# Reshaping a minibinder against a DUF3467 protein

Our target was a DUF3467 domain-containing protein from unclassified Betaproteobacteria.

Target sequence: MAEQKGKQAGDKPQQSGDSPQQPRTIGLGVRLVPTSDSDQPRVANYTALTLAPGMAFIDFGFFEPAMLAALPRVAKEGGKLPESINGRLATRVALSYDTLANLHQQLGNALQGLKGTTKTG

The site combined a largely hydrophobic helical surface with a neighboring strand, and the binder was a three-helix protein of 63 residues.

Starting binder: NKEEYYVILVIQAIHLAQQYDREEAIKLFKIFAEEFKDEAGISDEEFEEILKEALEFLEALYQ

Computed backbone of the complex, before any changes:
């Protein structure tokens, strides 16, 4: 008796025909409601990920651009680089590993889309 | 502009030095610099000068 599992499974194209991101047909809307501390974006130019048992921490920070731009000159002139540089912590979030994995997937999709949209030729 | 591009490269060098050894960081840095170059609006000569200086900074982080 032949096992009939040899047919190519339908590798259904994901979201074919959907140009913009669309909610699925699950009938549930998802909305994050701003609070007084979360209604304005915070500027970050640095991220740091730390893994701990059971969760990950992502720090979003900001280093002053003028200070960053000065570092190569200090190194080049034989000056002593500081032992550390200090930035401002804009926010820190704690994520379960499952949520981190979901974020990884979203970032990959977003960056792939940016490469496709930055080519105008 | 080129000043903003330079700052972006300095930040990238710091990120890579925190995560990778020297040889891998240099490879990844060059890929990043090429990919971001077009948005900076700089000439090829400016790019080569900025890349050279930023690579020297990346190397200094490993000393």
């Amino acid at each position: 008796m032949a096992e009939q599992k040899g047919k190519q499974a339908g590798d259904k194209p994901q979201q074919s025909g959907d140009s913009p991101q669309q909610p699925r047909t699950i009938g549930l809307g998802v909305r994050l409601v701003p609070t007084s501390d979360s209604d304005q974006p915070r500027v970050a130019n640095y991220t740091a990920l730390t893994l701990a048992p059971g969760m990950a921490f992502i720090d979003f920070g900001f280093f002053e651009p003028a200070m960053l731009a000065a570092l190569p000159r200090v190194a080049k002139e034989g000056g002593k680089l500081p032992e550390s540089i200090n930035g401002r912590l804009a926010t820190r979030v704690a994520l379960s590993y499952d949520t981190l994995a979901n974020l990884h997937q979203q970032l990959g999709n977003a960056l792939q889309g940016l490469k496709g949209t930055t080519k105008t030729g | 502009n080129k000043e903003e591009y330079y700052v972006i490269l300095v930040i990238q060098a710091i990120h890579l030095a925190q995560q990778y050894d020297r040889e891998e960081a240099i490879k990844l840095f060059k890929i990043f610099a090429e990919e971001f170059k077009d948005e900076a609006g700089i000439s090829d000569e400016e790019f080569e000068e900025i890349l050279k200086e930023a690579l020297e900074f990346l190397e200094a982080l490993y000393q």

On the target, Pro65, Leu68, Leu71, Pro72 and Ala75 formed the nonpolar surface, bordered by Lys76 and loop residue Leu81. The strand presented Asn45, Tyr46 and Thr47, while Lys115 lay on a separate helical stretch.

All structures, and all verdicts on whether a change strengthened, weakened or maintained binding, came from computation rather than measurement. Each candidate was compared with its parent, the best design up to that point, and only favored candidates were carried forward. Every change was made in the binder.

1. His15→Gln/Glu53→Asp was favored by the calculation and became the parent. On helix 1, histidine had rested against the target's Tyr46 and Thr47. Glutamine kept the Tyr46 contact and hydrogen-bonded to both the backbone and side chain of Thr47. On helix 3, Asp53 turned a marginal contact with target Lys76 into a salt bridge. Either polar gain could have supplied the benefit.

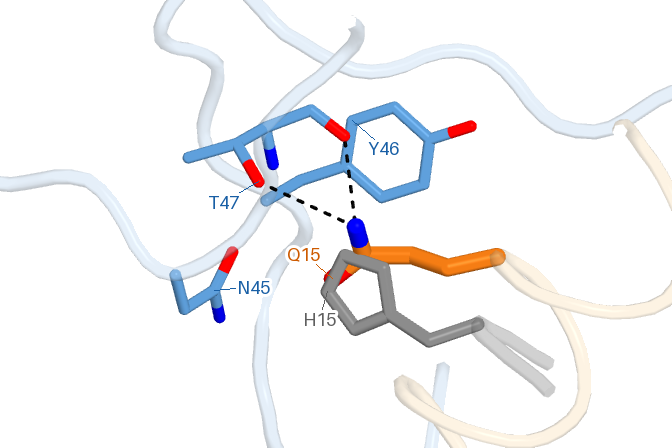
His15→Gln is shown with the old side chain in gray, the new one in orange, and target Asn45, Tyr46 and Thr47 in blue. Throughout, dashed lines are the polar contacts of just the one model drawn; only those that persist from model to model count as bonds in the text.

2. Glu35→Leu/Glu39→Asp left predicted binding about the same. On helix 2, position 35 exchanged its salt bridge to target Lys115 for nonpolar contact with that residue, perhaps an even trade. Position 39, previously without a lasting partner, only grazed target Thr118.

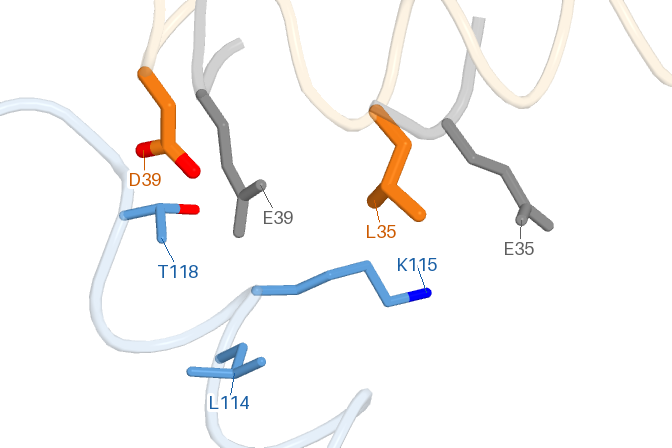
Glu35→Leu/Glu39→Asp appears beside target Leu114, Lys115 and Thr118.

3. Val10→Ile/Ile11→Leu/Glu35→Gln/Glu56→Ile was expected to make little difference. Position 10 still covered target Leu68 and Pro72, while position 11 kept Leu68 and traded Tyr46 and Phe63 for Asn45. Gln35 gave up the salt bridge, and position 56 stayed peripheral. Similar hydrophobic side chains thus seemed tolerable on helix 1.

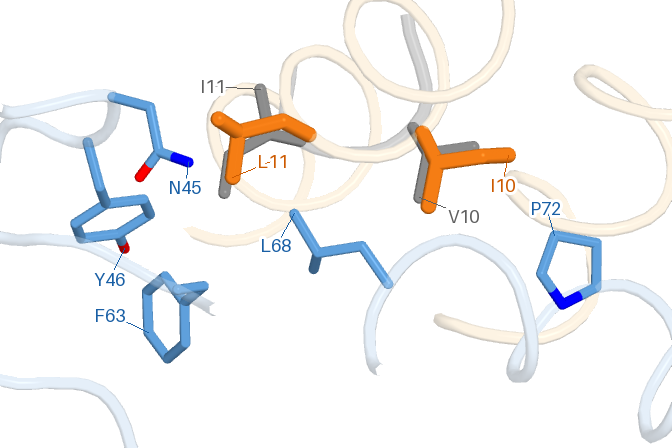
Val10→Ile/Ile11→Leu is drawn with target Asn45, Tyr46, Phe63, Leu68 and Pro72.

4. Glu35→Tyr/Gln63→Tyr was disfavored. Tyr35 lay against target Lys115 and hydrogen-bonded to the backbone of Leu111, while the binder's terminal residue 63 remained unengaged. The salt bridge was gone, but earlier candidates had lost it without apparent cost, so the contacts left this result unexplained.

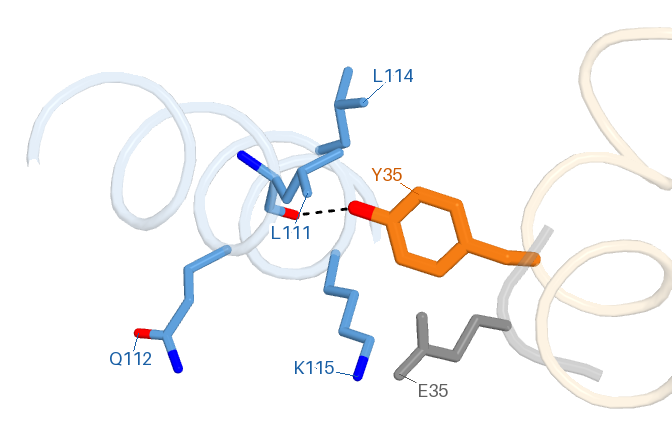
Glu35→Tyr is shown near target Leu111, Gln112, Leu114 and Lys115.

5. Ile11→Tyr/Gln18→Arg was expected to hurt greatly. Ile11 had nestled among the target's Tyr46, Phe63 and Leu68, whereas Gln18 had only brushed Tyr46. The candidate could not be placed reliably on the target. A bulky phenol may have fitted poorly at position 11, though the new arginine could also have contributed.

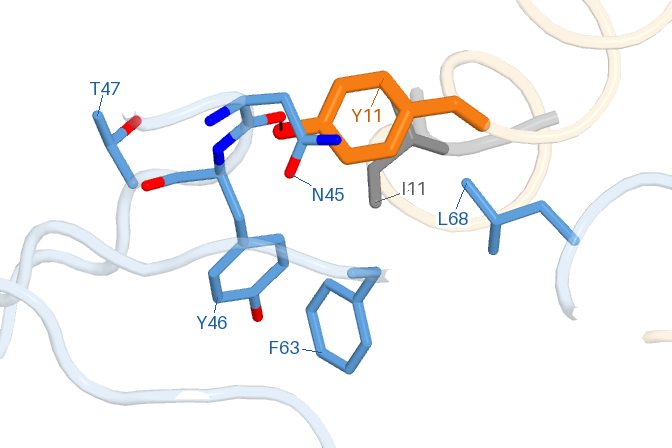
Ile11→Tyr appears with target Asn45, Tyr46, Thr47, Phe63 and Leu68.

6. Val10→Leu/Gln15→Ser/Glu39→Asp/Phe57→Tyr was strongly disfavored, and no dependable binding geometry emerged. In the parent, Val10 and Phe57 had covered the target's nonpolar helical surface, and Gln15 had bonded to Thr47. Serine may have been too short for those bonds, and tyrosine's hydroxyl unwelcome among hydrophobic neighbors, but these effects could not be separated.

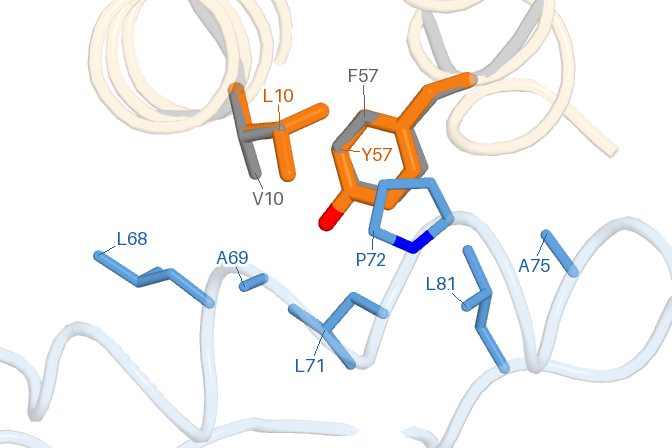
Val10→Leu/Phe57→Tyr is overlaid on the parent's pose, with target Leu68, Leu71, Pro72, Ala75 and Leu81.

7. For Gln18→Ala/Glu39→Arg, the calculation was unfavorable. Alanine lost a faint contact with target Tyr46, and Arg39 just reached target Leu114 and Lys115. Placing a positive charge near that lysine may have been costly, although such weak contacts offered only a tentative explanation.

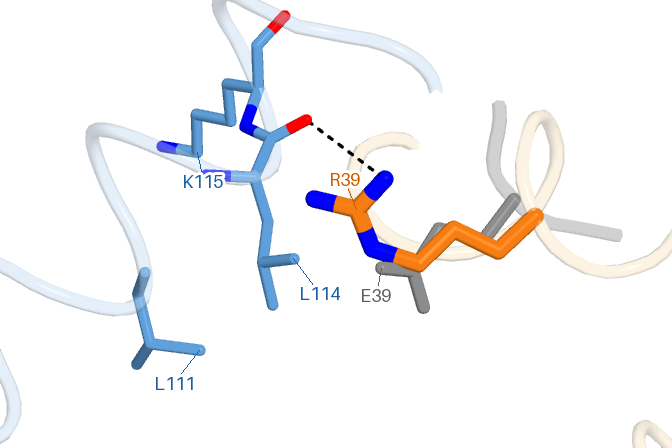
Glu39→Arg is drawn beside target Leu111, Leu114 and Lys115.

8. Ile14→Glu/Glu39→Tyr was heavily disfavored, leaving no trustworthy model of the complex. Ile14, on helix 1, had made only light contacts, but its target neighbors were Tyr46, Leu68, Leu71 and Ile85. A carboxylate there would plausibly lose water without finding a compensating charge. The role of tyrosine at the previously unengaged position 39 remained unknown.

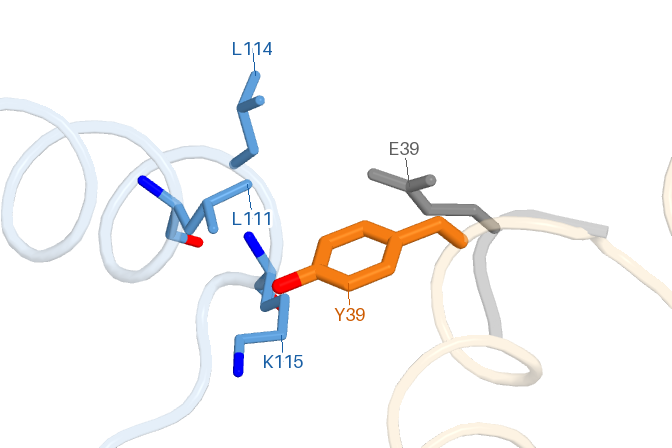
Glu39→Tyr is superimposed on the parent's pose near target Leu111, Leu114 and Lys115.

9. Tyr6→Gln/Val7→Asn was expected to help, and this candidate became the parent. On helix 1, position 6 let go of target Pro72. Val7 had leaned on target Pro65 and Leu68; asparagine kept the Leu68 contact and hydrogen-bonded to the backbone of Pro65 and Ala69. Even a greasy surface has polar backbone groups, and engaging them probably outweighed the lost aromatic contact, though neither change was tested alone.

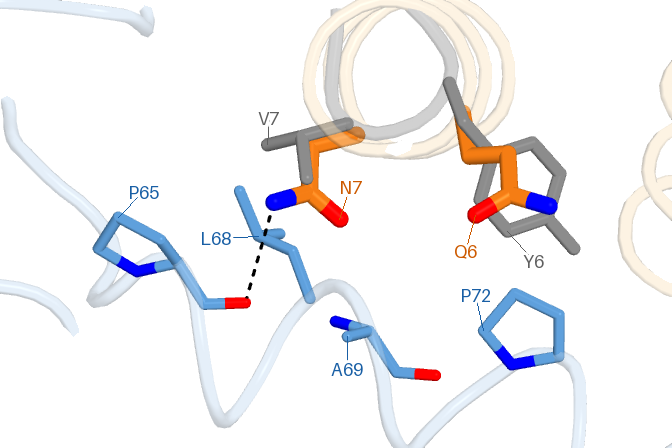
Tyr6→Gln/Val7→Asn is shown with target Pro65, Leu68, Ala69 and Pro72.

10. Val10→Arg/Ile14→Ala/Phe57→Leu/Leu61→Phe was expected to hurt. Arg10 still met target Leu68 and Pro72, but brought a charge to that nonpolar patch. Ala14 and Phe61 settled against target Ile85 and Leu81, respectively, while Leu57 lost Pro72 and Ala75. The binder's Asn7 also lost its backbone hydrogen bonds, suggesting a wider shift that could not be assigned to one change.

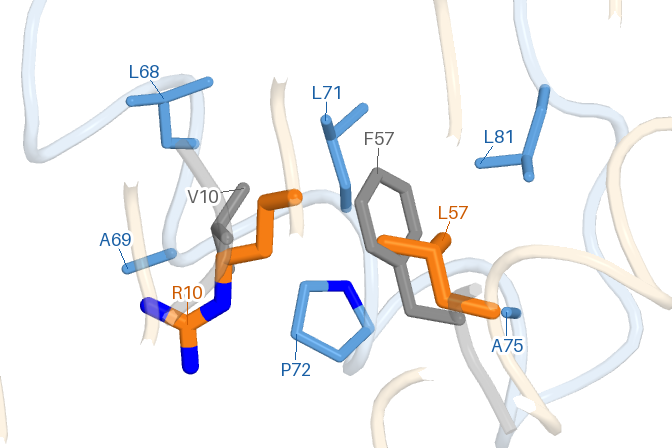
Val10→Arg/Phe57→Leu appears beside target Leu68, Leu71, Pro72, Ala75 and Leu81.

11. Gln15→Met/Ala60→Asp was strongly disfavored by the calculation. Methionine preserved contact with target Tyr46 but could not reproduce glutamine's hydrogen bonds to Thr47. On helix 3, Asp60 pressed a charged side chain against target Ala75, which alanine had only skimmed. Both were plausible penalties.

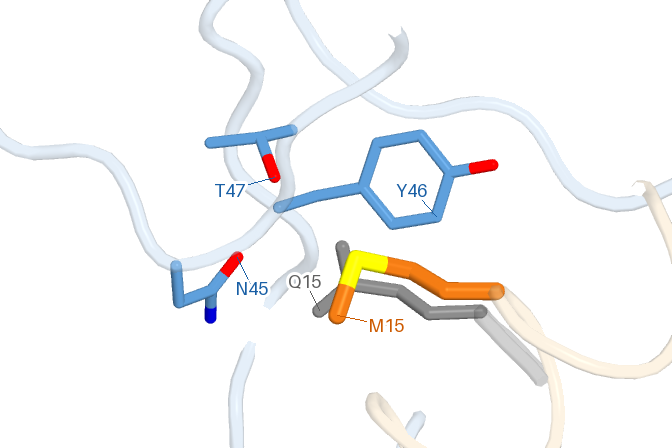
Gln15→Met is drawn with target Asn45, Tyr46 and Thr47.

12. Glu56→Ile/Phe57→Leu was favored and supplied the next parent. Glu56 had hardly reached target Lys76, whereas isoleucine lay against both Ala75 and Lys76. Leu57 retained phenylalanine's target partners, Leu71, Pro72, Ala75 and Leu81, and the binder's Gln6 and Leu61 gained contact with Pro72 and Leu81, respectively. Helix 3 may have seated more snugly. Each change had appeared earlier in a candidate that brought no gain, so context seemed to matter.

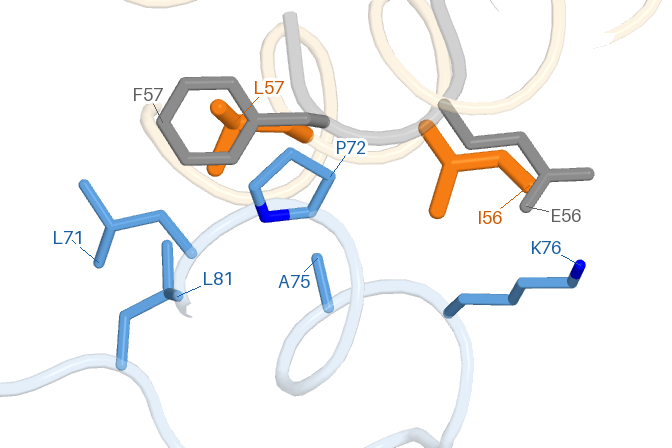
Glu56→Ile/Phe57→Leu is shown against target Leu71, Pro72, Ala75, Lys76 and Leu81.

13. With Ile8→Thr/Glu48→Lys, predicted binding was essentially unchanged. Neither position, on helices 1 and 3 respectively, engaged the target before or after. The binder's Ile11 lost contact with target Tyr46, and Ile56 with Lys76, at no evident cost.

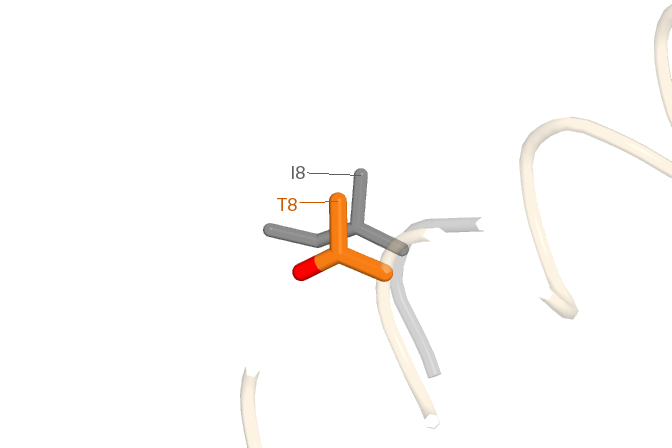
Ile8→Thr is shown with no target residue near enough to draw.

14. Gln15→Leu/Ala60→Ile was expected to hurt substantially. Leucine, like methionine, stayed against target Tyr46 and lost the bonds to Thr47. Ile60 reached target Ala75 and Leu81, while the binder's Leu61 lost Leu81. A second large setback, with different chemistry at position 60, pointed toward Gln15's hydrogen bonding, although crowding at 60 remained possible.

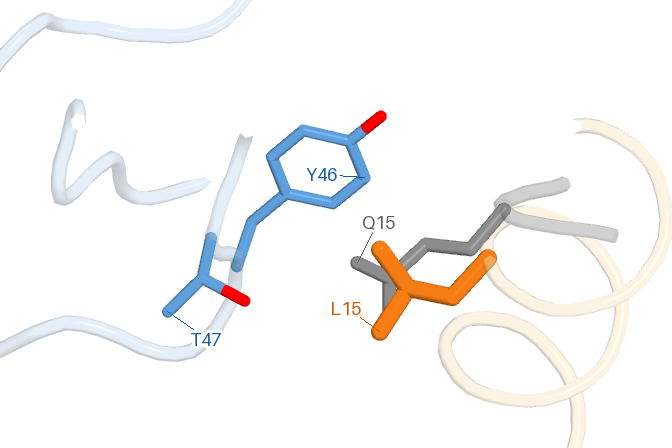
Gln15→Leu appears next to target Tyr46 and Thr47.

15. Ile11→Arg/Leu57→Tyr was sharply disfavored. Arginine gained a hydrogen bond to the backbone of target Asn45 but abandoned Tyr46 and Phe63. Tyr57 kept leucine's partners, yet the binder's Ala60 and Leu61 both lost target Leu81. The new bond apparently could not pay for larger, more polar side chains in hydrophobic surroundings.

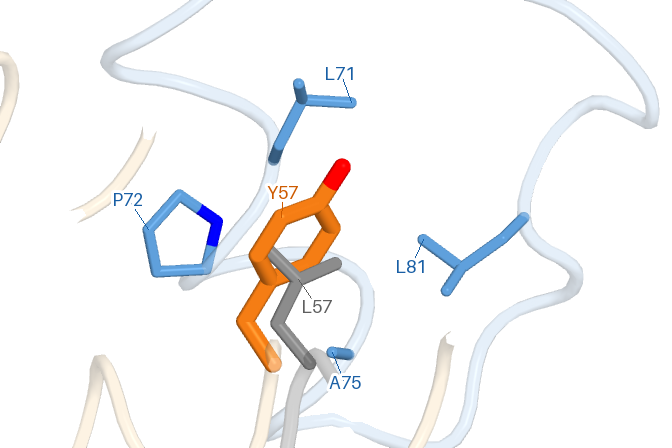
Leu57→Tyr is drawn among target Leu71, Pro72, Ala75 and Leu81.

16. Ile8→Thr/Gln19→Lys/Asp21→Gly/Glu39→Ile was favored by the calculation and was carried forward. Of the new residues, only Ile39 engaged the target, resting against Lys115, whose long hydrocarbon stem can accept a nonpolar neighbor. The binder's Val10 also gained target Leu71, while Gln6 and Ala60 lost contacts. Ile39 offered the most visible explanation, but the other changes, including the loop glycine, could have acted indirectly.

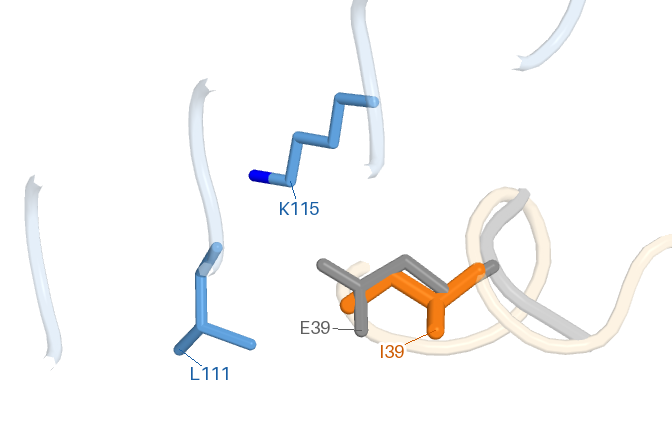
Glu39→Ile is shown near target Leu111 and Lys115, with the old binder overlaid on the new pose.

17. Asn1→Ser/Glu4→Gln was expected neither to help nor to hurt. Both positions lay at the binder's amino-terminal end and lacked a persistent target partner in either form, consistent with the neutral result.

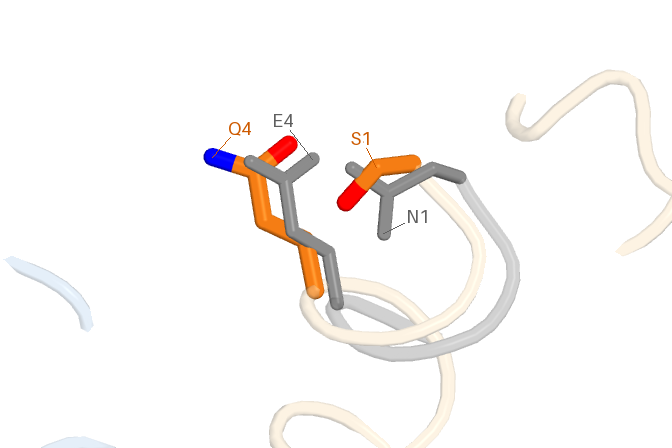
Asn1→Ser/Glu4→Gln appears with no target residue within drawing range.

18. Asn7→Val/Gln15→Ser/Leu57→Val/Leu61→Phe was disfavored by a wide margin. Val7 lost the backbone bonds to target Pro65 and Ala69, and Ser15 scarcely reached Tyr46 and Thr47. The smaller Val57 gave up target Ala75 and Leu81, while Phe61 only grazed Leu81 and Ile85. Polar anchoring and hydrophobic coverage had eroded together, so no single change could be blamed.

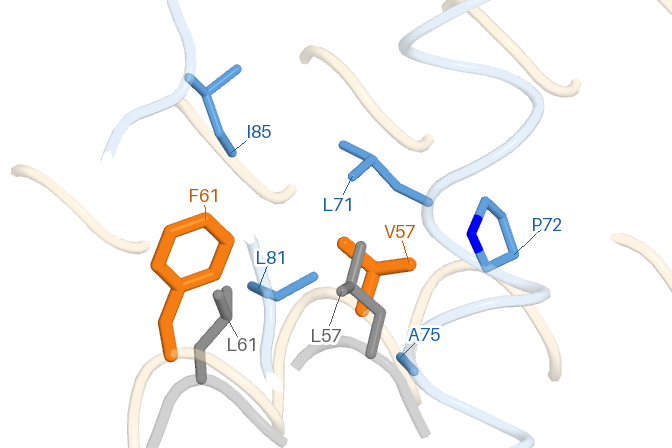
Leu57→Val/Leu61→Phe is drawn with target Leu71, Pro72, Ala75, Leu81 and Ile85.

The best design overall was candidate 16, which had a confidently modelled interface and was strongly favored over the start. It carried Tyr6→Gln/Val7→Asn/Ile8→Thr/His15→Gln/Gln19→Lys/Asp21→Gly/Glu39→Ile/Glu53→Asp/Glu56→Ile/Phe57→Leu.

Final binder: NKEEYQNTLVIQAIQLAQKYGREEAIKLFKIFAEEFKDIAGISDEEFEEILKDALILLEALYQ

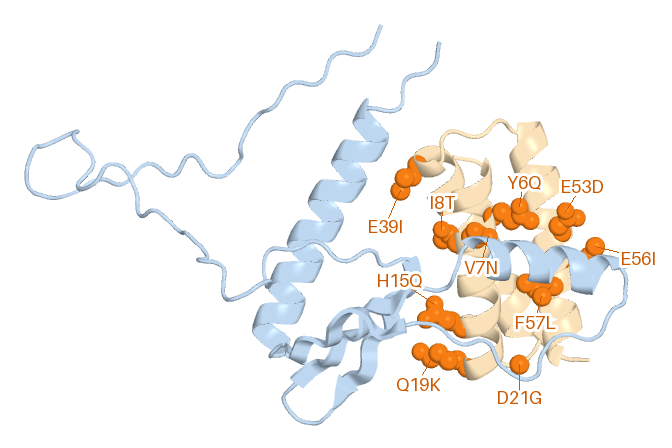
The whole final complex shows the target in pale blue, the binder in pale orange, and side chains that differ from the start as orange spheres.

So what did this target want from a binder? Because changes came in groups, the preferences at individual positions remained inferences. The predictions favored an aliphatic center, with the binder's Val10 and Ile11 around target Leu68, and its Ile56, Leu57 and Leu61 across the surface from Leu71 to Leu81. They also favored amides able to reach the target's backbone: Asn7 to Pro65 and Ala69, and Gln15 to Thr47. At the edges, the favored binder offered acidic Asp53 to target Lys76 and nonpolar Ile39 to Lys115.

The predictions went against candidates with a charge at binder position 10, 11 or 14, tyrosine at 11 or 57, or aspartate or isoleucine in place of Ala60. Every candidate that replaced Gln15 was strongly disfavored. The pattern they favored was a close hydrophobic fit of moderate bulk, flanked by hydrogen bonds to the target's backbone.